The target is the glycerol operon regulatory protein from Nesterenkonia.

Target sequence: MSKDTNRAGVQSVGRAFELIEVLAGQGGAATLSELSIATELPAATVHRLLRTLIDCGYLVQLRDRRYGLSQKLVPLGDVAARRNRR

Starting minibinder: SNGMPSAEGALVRYYRENLDEILSRVKADMGSPEDAEDDWPDDTDKDAAFLKAVLKKGVEILLANS

Predicted starting complex, target first:
């Protein structure tokens, strides 16, 4: 009933972070089906999130219908760790 | 679990800790429809564009302070 909050965009962001965490926990690569199962999201929803993350350079498409974490995330994480010192 | 810090974890934590600020800036930049009479669709190009903008803005803020 409380659908008045603006959650659509926040929901997508949270789901993207969950995908990144799941990929990291599964050795850095997974299939669409594996990601859909782990996140409990429909495959179509996961696929759209994956496309967006690939477009941003955060994920890469691999062979065998797998998706992986991009190396781009490493330097960004290092900067984030320094910023979090404050 | 041998104390290997995750770059992905640090970045996700940054986003989660700063999400309100990042979202606010994205909405200001994109002209988020304040007067729109309709809700944004669940699975549309608008949702994807918003996510891209959030991810991009978060990196921009992060790097500006590096």

All structures and effects on binding described here are computed estimates, not measurements.

The first variant modeled carries the binder mutations Leu62Trp+Leu63Val, and it appears to impair binding severely. In the starting design, which serves as the parent sequence until a variant improves on it, Leu62 of helix 2 rests against target Val79, Ala80 and Arg83, while Leu63 only grazes the target. The variant cannot be placed reliably, so crowding by tryptophan is only a conjecture.

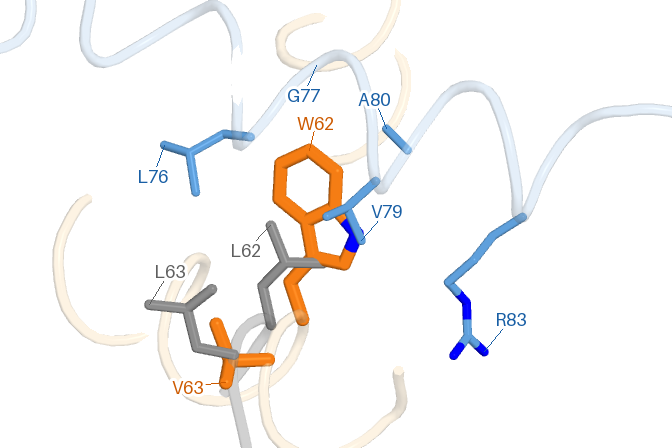
Leu62Trp+Leu63Val near target Leu76, Val79, Ala80 and Arg83, with old side chains gray, new ones orange and target residues blue. In every panel, a dashed line is a polar contact in that particular model; only those that persist from model to model count as bonds in the text.

Compared with the parent sequence, Arg16Leu+Leu55Trp produces looser predicted binding. Binder position 16 keeps its contact with target Phe17 but loses its salt bridge to Glu21. The tryptophan reaches target Phe17, Ile20 and Leu53, giving up Cys56 and a backbone hydrogen bond to Tyr58. The added hydrophobic contact apparently does not repay these losses.

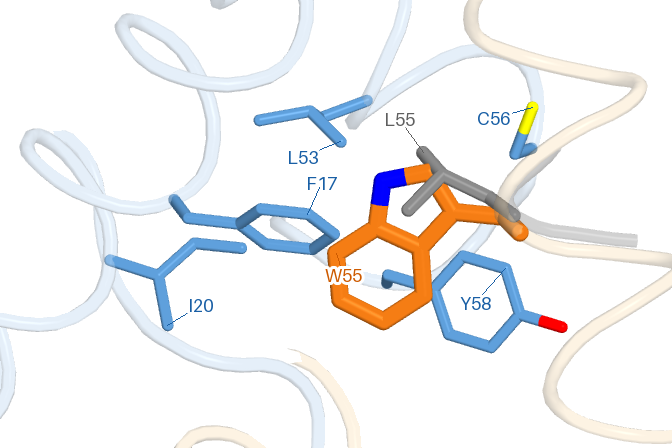
Leu55Trp among target Phe17, Ile20, Leu53, Cys56 and Tyr58.

Prediction places Arg16Lys+Asp43Phe level with the parent sequence. Lysine preserves the salt bridge to target Glu21 but leaves Phe17. In the binder's loop, phenylalanine meets target Ser12, Arg48, Leu49 and Thr52, where aspartate has no lasting partner. A gain and a loss may be cancelling.

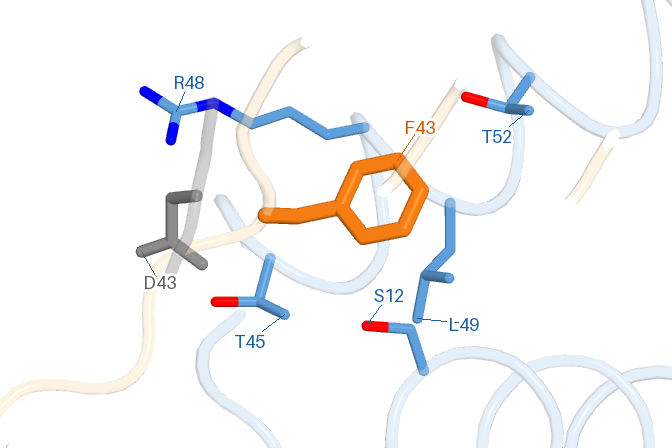
Asp43Phe beside target Ser12, Arg48, Leu49 and Thr52.

With Arg16Trp+Lys52Thr+Leu62Ile, predicted binding goes down. The salt bridges from binder positions 16 and 52 to target Glu21 and Asp55 both disappear, since neither replacement is charged. The β-branched isoleucine holds target Val79 but not Ala80 or Arg83. Any of these losses could contribute.

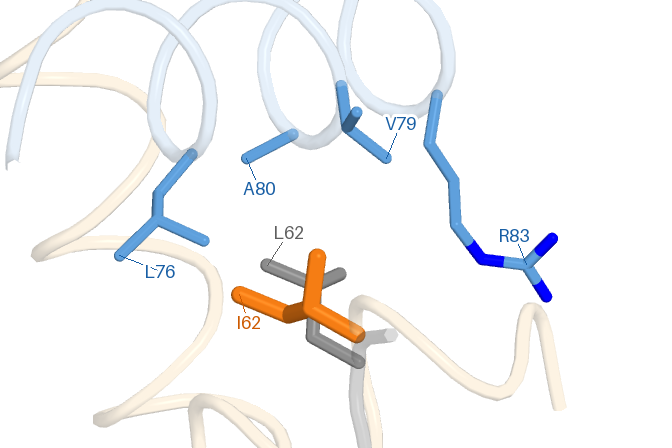
Leu62Ile facing target Leu76, Val79, Ala80 and Arg83.

When Tyr14Phe+Lys27Tyr+Ser66Lys is modeled, binding appears unaffected. Binder position 14 remains against target Arg83 without its hydroxyl, though it leaves Ala80. Binder positions 27 and 66 have at most a glancing contact before or after, which may explain the tolerance.

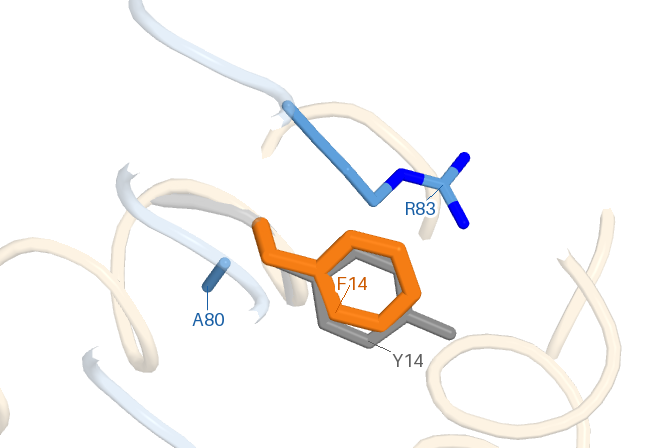
Tyr14Phe next to target Ala80 and Arg83.

Relative to the parent sequence, Lys52Arg+Leu55Lys gives far looser computed binding. No dependable bound arrangement emerges. Arginine retains the charge that pairs with target Asp55, so suspicion falls on Leu55Lys, which puts a charge where leucine lies against target Cys56 and Tyr58. Burying a charge is generally costly, although this pair cannot isolate the cause.

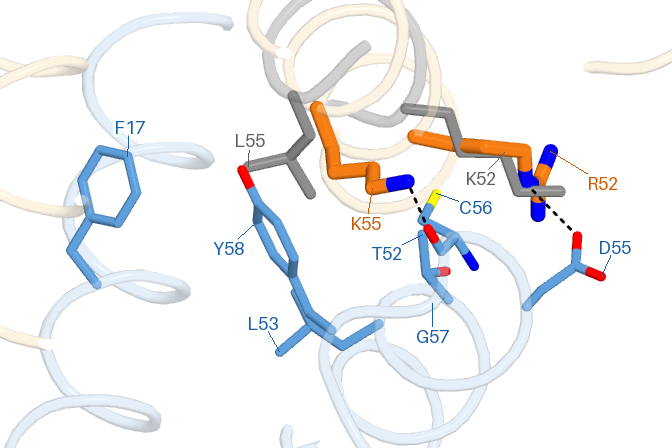
Lys52Arg+Leu55Lys near target Thr52, Asp55, Cys56 and Tyr58.

Val12Leu+Trp40Gly+Asp43Tyr ranks above the parent sequence in predicted binding. The longer leucine adds target Ile20 to its contacts with Phe17 and Glu21. Tyrosine lies against target Ser12, Arg48 and Leu49, and hydrogen bonds to Thr52 and, through its own backbone, to Arg48, plausibly anchoring the loop. Binder position 40 has no persistent contact in either form. All three mutations pass into the parent sequence.

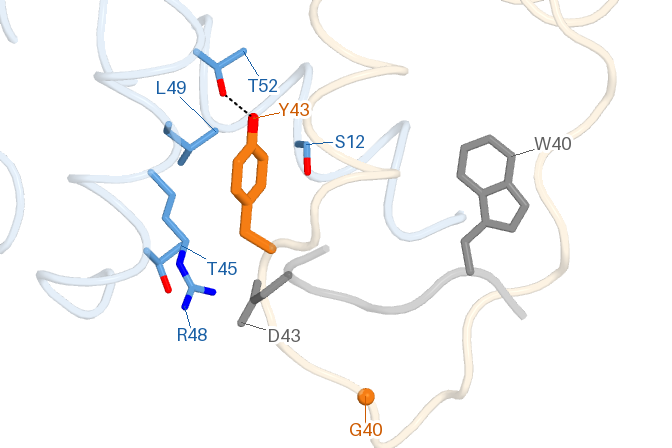
Trp40Gly+Asp43Tyr with target Ser12, Arg48, Leu49 and Thr52.

Expected binding stays put with Leu11Val+Asp20Asn. The smaller valine still reaches target Leu76, and neither side chain at binder position 20 engages the target steadily, so little seems to be at stake.

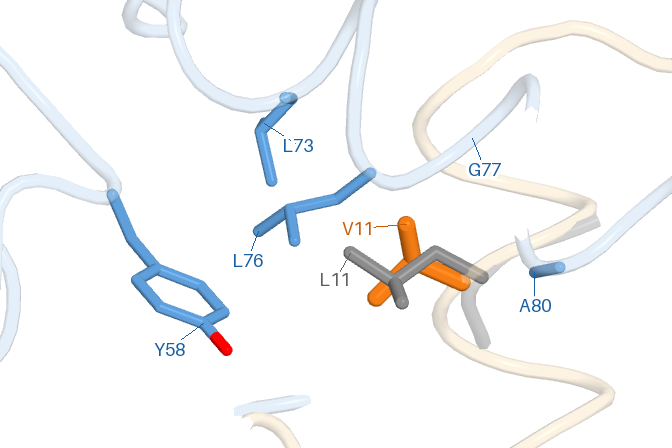
Leu11Val near target Tyr58, Leu73 and Leu76.

Modeling of Asp35Asn+Asp42Gln+Leu63Phe suggests unchanged binding. Replacing the binder's aspartates removes a salt bridge to target Arg7 and a contact with Thr45, while phenylalanine covers target Leu76 as well as Val79. Broader packing on the helix may offset the losses in the loop.

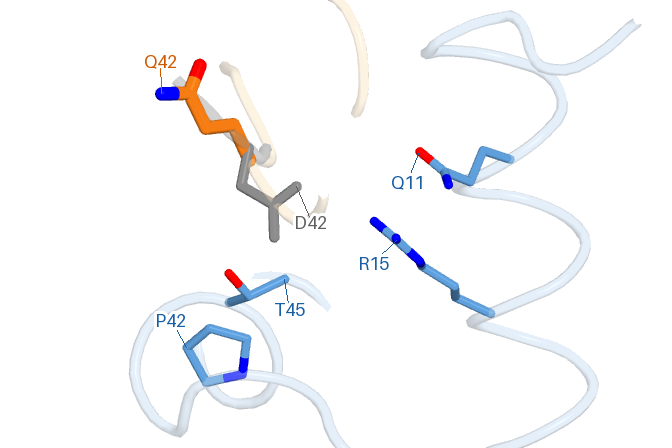
Asp42Gln beside target Gln11, Arg15 and Thr45.

Against the parent sequence, Leu51Phe+Lys52Ile+Asn65Met produces much weaker predicted binding. Phenylalanine extends to target Phe17 and Leu53, and methionine settles on Arg83, but isoleucine cannot keep the salt bridge to Asp55. Hydrogen bonds from binder Tyr15 and Tyr43 to target Tyr58 and Arg48 also vanish, suggesting that the larger ring may disturb the surrounding fit.

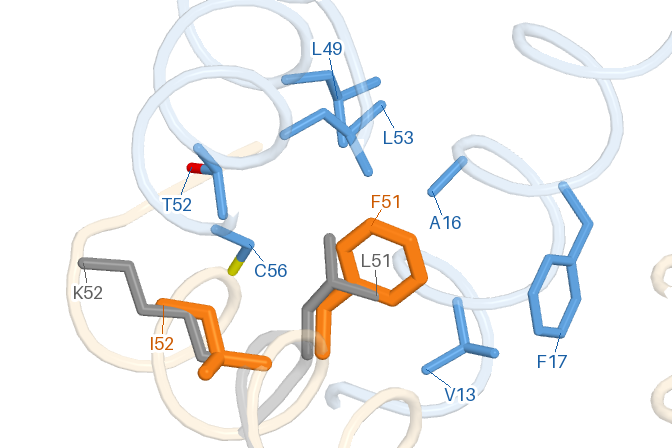
Leu51Phe+Lys52Ile among target Val13, Ala16, Phe17, Thr52 and Cys56.

The computed ranking puts Leu12Tyr+Phe50Thr below the parent sequence. Tyrosine keeps only target Phe17, losing Ile20 and Glu21, and the nearby salt bridge from binder Arg16 breaks. Threonine scarcely reaches target Gly9, which phenylalanine covers. One replacement may be too bulky and the other too small.

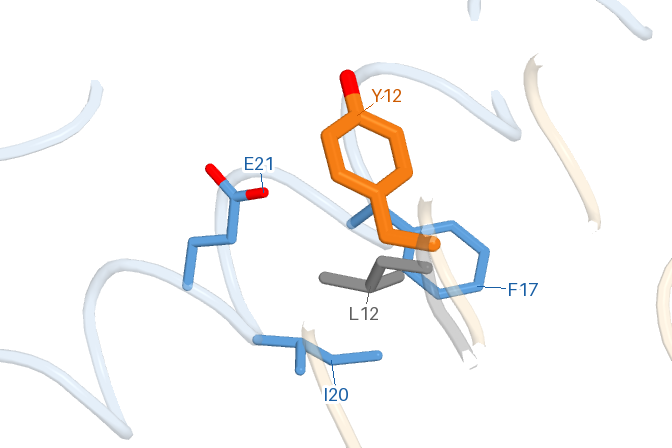
Leu12Tyr facing target Phe17, Ile20 and Glu21.

With Ser32Ile+Ser66Gln, predicted binding goes up. Both serines have little to do with the target, whereas the larger isoleucine reaches target Ala8 and glutamine rests on Val79. Binder Asp38 also gains hydrogen bonds to the backbone of target Gly9 and Val10, so some benefit may be indirect. Both mutations are carried forward.

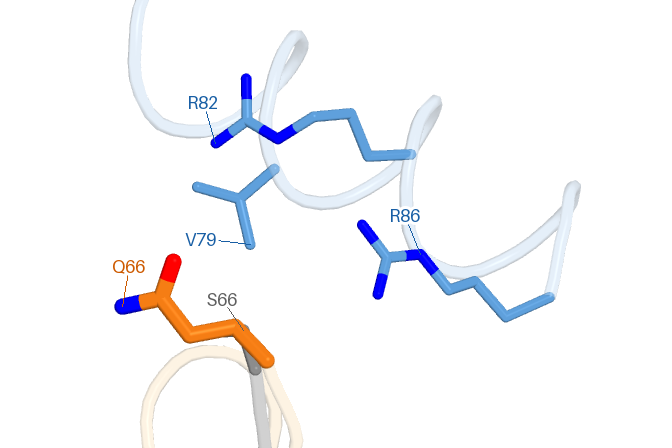
Ser66Gln near target Val79, Arg82 and Arg86.

Tyr43Phe+Phe50Leu, as modeled, appears to leave binding unaffected. The ring at binder position 43 keeps its packing and its backbone bond to target Arg48, suggesting that the hydroxyl bond to Thr52 is dispensable. Leucine retains target Ala8 and Gly9 but releases Val10 and Val13, with binder Leu19 taking up the latter.

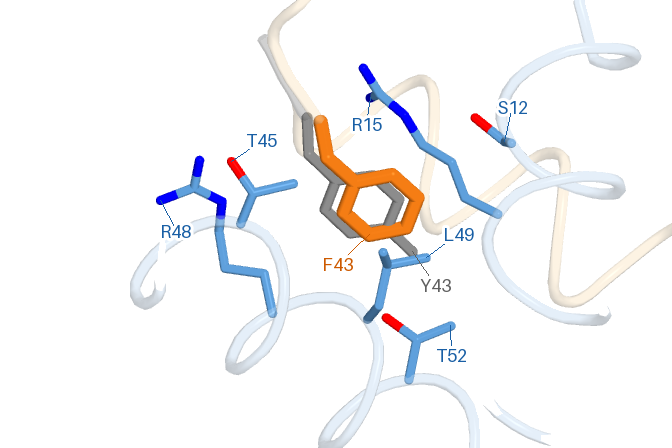
Tyr43Phe beside target Ser12, Arg48, Leu49 and Thr52.

Compared with the parent sequence, Tyr43Ser+Phe50Gln yields far looser predicted binding. Serine keeps none of the tyrosine's contacts, glutamine holds only target Gly9, and binder Asp38 loses its bonds to target Gly9 and Val10. Set beside the preceding variant, this suggests that one or both positions need a substantial nonpolar surface.

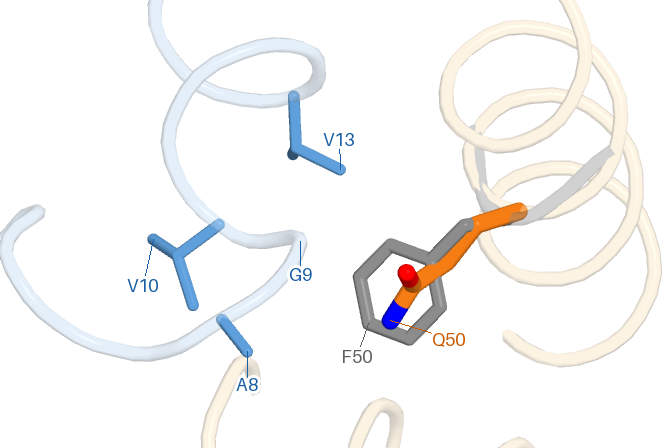
Phe50Gln near target Ala8, Gly9, Val10 and Val13.

Prediction places Tyr15Leu+Glu37Asp below the parent sequence. Leucine still touches target Phe17 but has no hydroxyl to bond with Tyr58. Binder position 37 only skims the target in either form, yet its neighbor Asp38 loses hydrogen bonds to the backbone of target Val10 and Gln11. Either mutation could therefore be responsible.

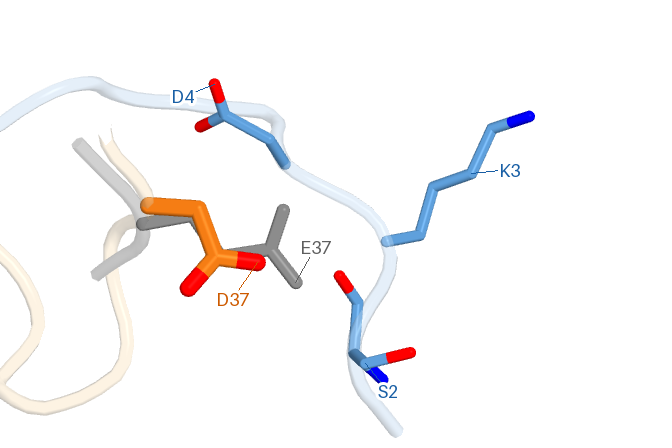
Glu37Asp with target Ser2, Lys3 and Asp4.

Computed binding rises with Lys27Tyr+Phe50Leu. Where lysine merely brushes the target, tyrosine lies along target Arg7 and Ala8 and hydrogen bonds to the Ala8 backbone. Leucine again keeps target Ala8 and Gly9, while binder Met4 gains target Glu21 and Ala24. Each mutation has appeared in a neutral variant, so the benefit seems to depend on context, perhaps because the smaller leucine makes room for the ring. Both join the parent sequence.

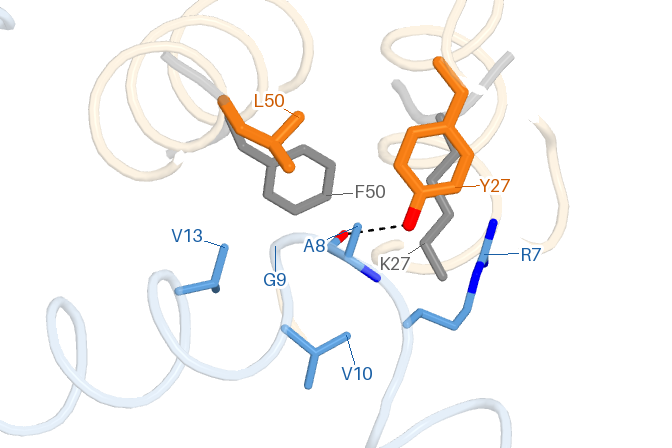
Lys27Tyr+Phe50Leu around target Arg7, Ala8, Gly9, Val10 and Val13.

When Leu23Ala+Glu37Asp is modeled, it appears to impair binding. Alanine is too short to maintain leucine's packing against target Arg7. Aspartate still touches target Asn6 but loses the hydrogen bond that glutamate makes there, and binder Gly40 loses its backbone bond to target Gln11. Side-chain reach seems to matter along this stretch.

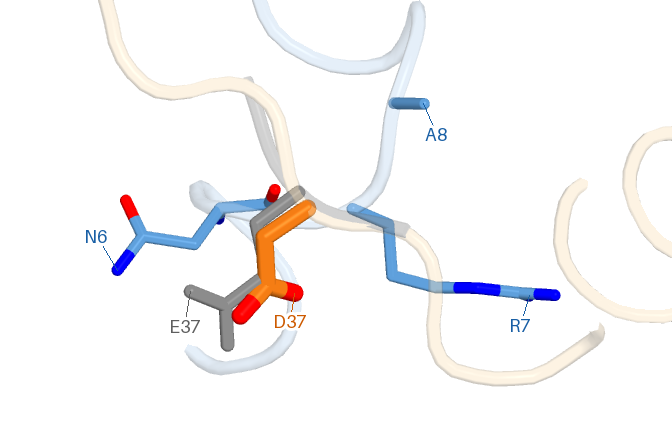
Glu37Asp beside target Asn6, Arg7 and Ala8.

Relative to the parent sequence, Leu55Tyr+Leu62Glu produces far looser expected binding. Tyrosine gains a hydrogen bond to the backbone of target Cys56 but loses Phe17. Glutamate trades target Ala80 for Arg83 without forming a salt bridge, and leaves a charge against Val79. Both sites probably suit the nonpolar shape of leucine better.

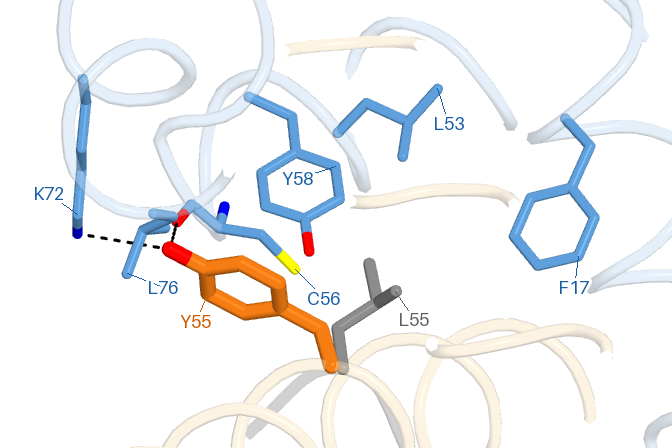
Leu55Tyr among target Phe17, Leu53, Cys56 and Tyr58.

The best design of the series carries Val12Leu+Lys27Tyr+Ser32Ile+Trp40Gly+Asp43Tyr+Phe50Leu+Ser66Gln. Its predicted binding is far better than that of the starting design, and its interface is modeled with confidence.

Final sequence: SNGMPSAEGALLRYYRENLDEILSRVYADMGIPEDAEDDGPDYTDKDAALLKAVLKKGVEILLANQ

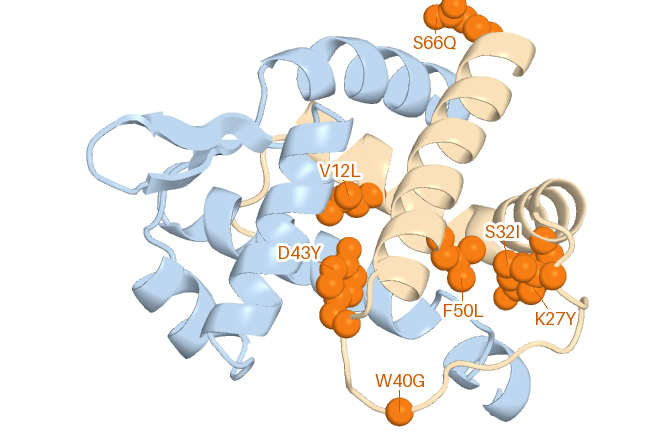
The whole final complex, with the target pale blue, the binder pale orange and side chains that differ from the start as orange spheres.

For this target, the predictions favor a core of medium-sized aliphatic side chains: binder Leu12 on target Phe17 and Ile20, Leu51 on target Val13 and Ala16, Leu55 on target Cys56 and Tyr58, and Leu62 on target Val79 and Ala80. Around that core they favor positive charges at binder positions 16 and 52, opposite target Glu21 and Asp55, and a tyrosine at 15 to bond with target Tyr58.

They also favor an aromatic ring at binder position 43, against target Arg48 and Leu49, and a close hold on the target segment from Asn6 to Gln11. There, binder Leu23, Tyr27 and Leu50 supply packing, and Glu37 and Asp38 supply hydrogen bonds.

Because every variant combines mutations, the preference at any single position is an inference. On that footing, the changes to avoid are aromatic or charged replacements for the core leucines, removal of the salt bridges to target Glu21 and Asp55, small or polar residues in place of the ring at binder position 43 and the hydrophobe at 50, and shorter side chains at 23 and 37.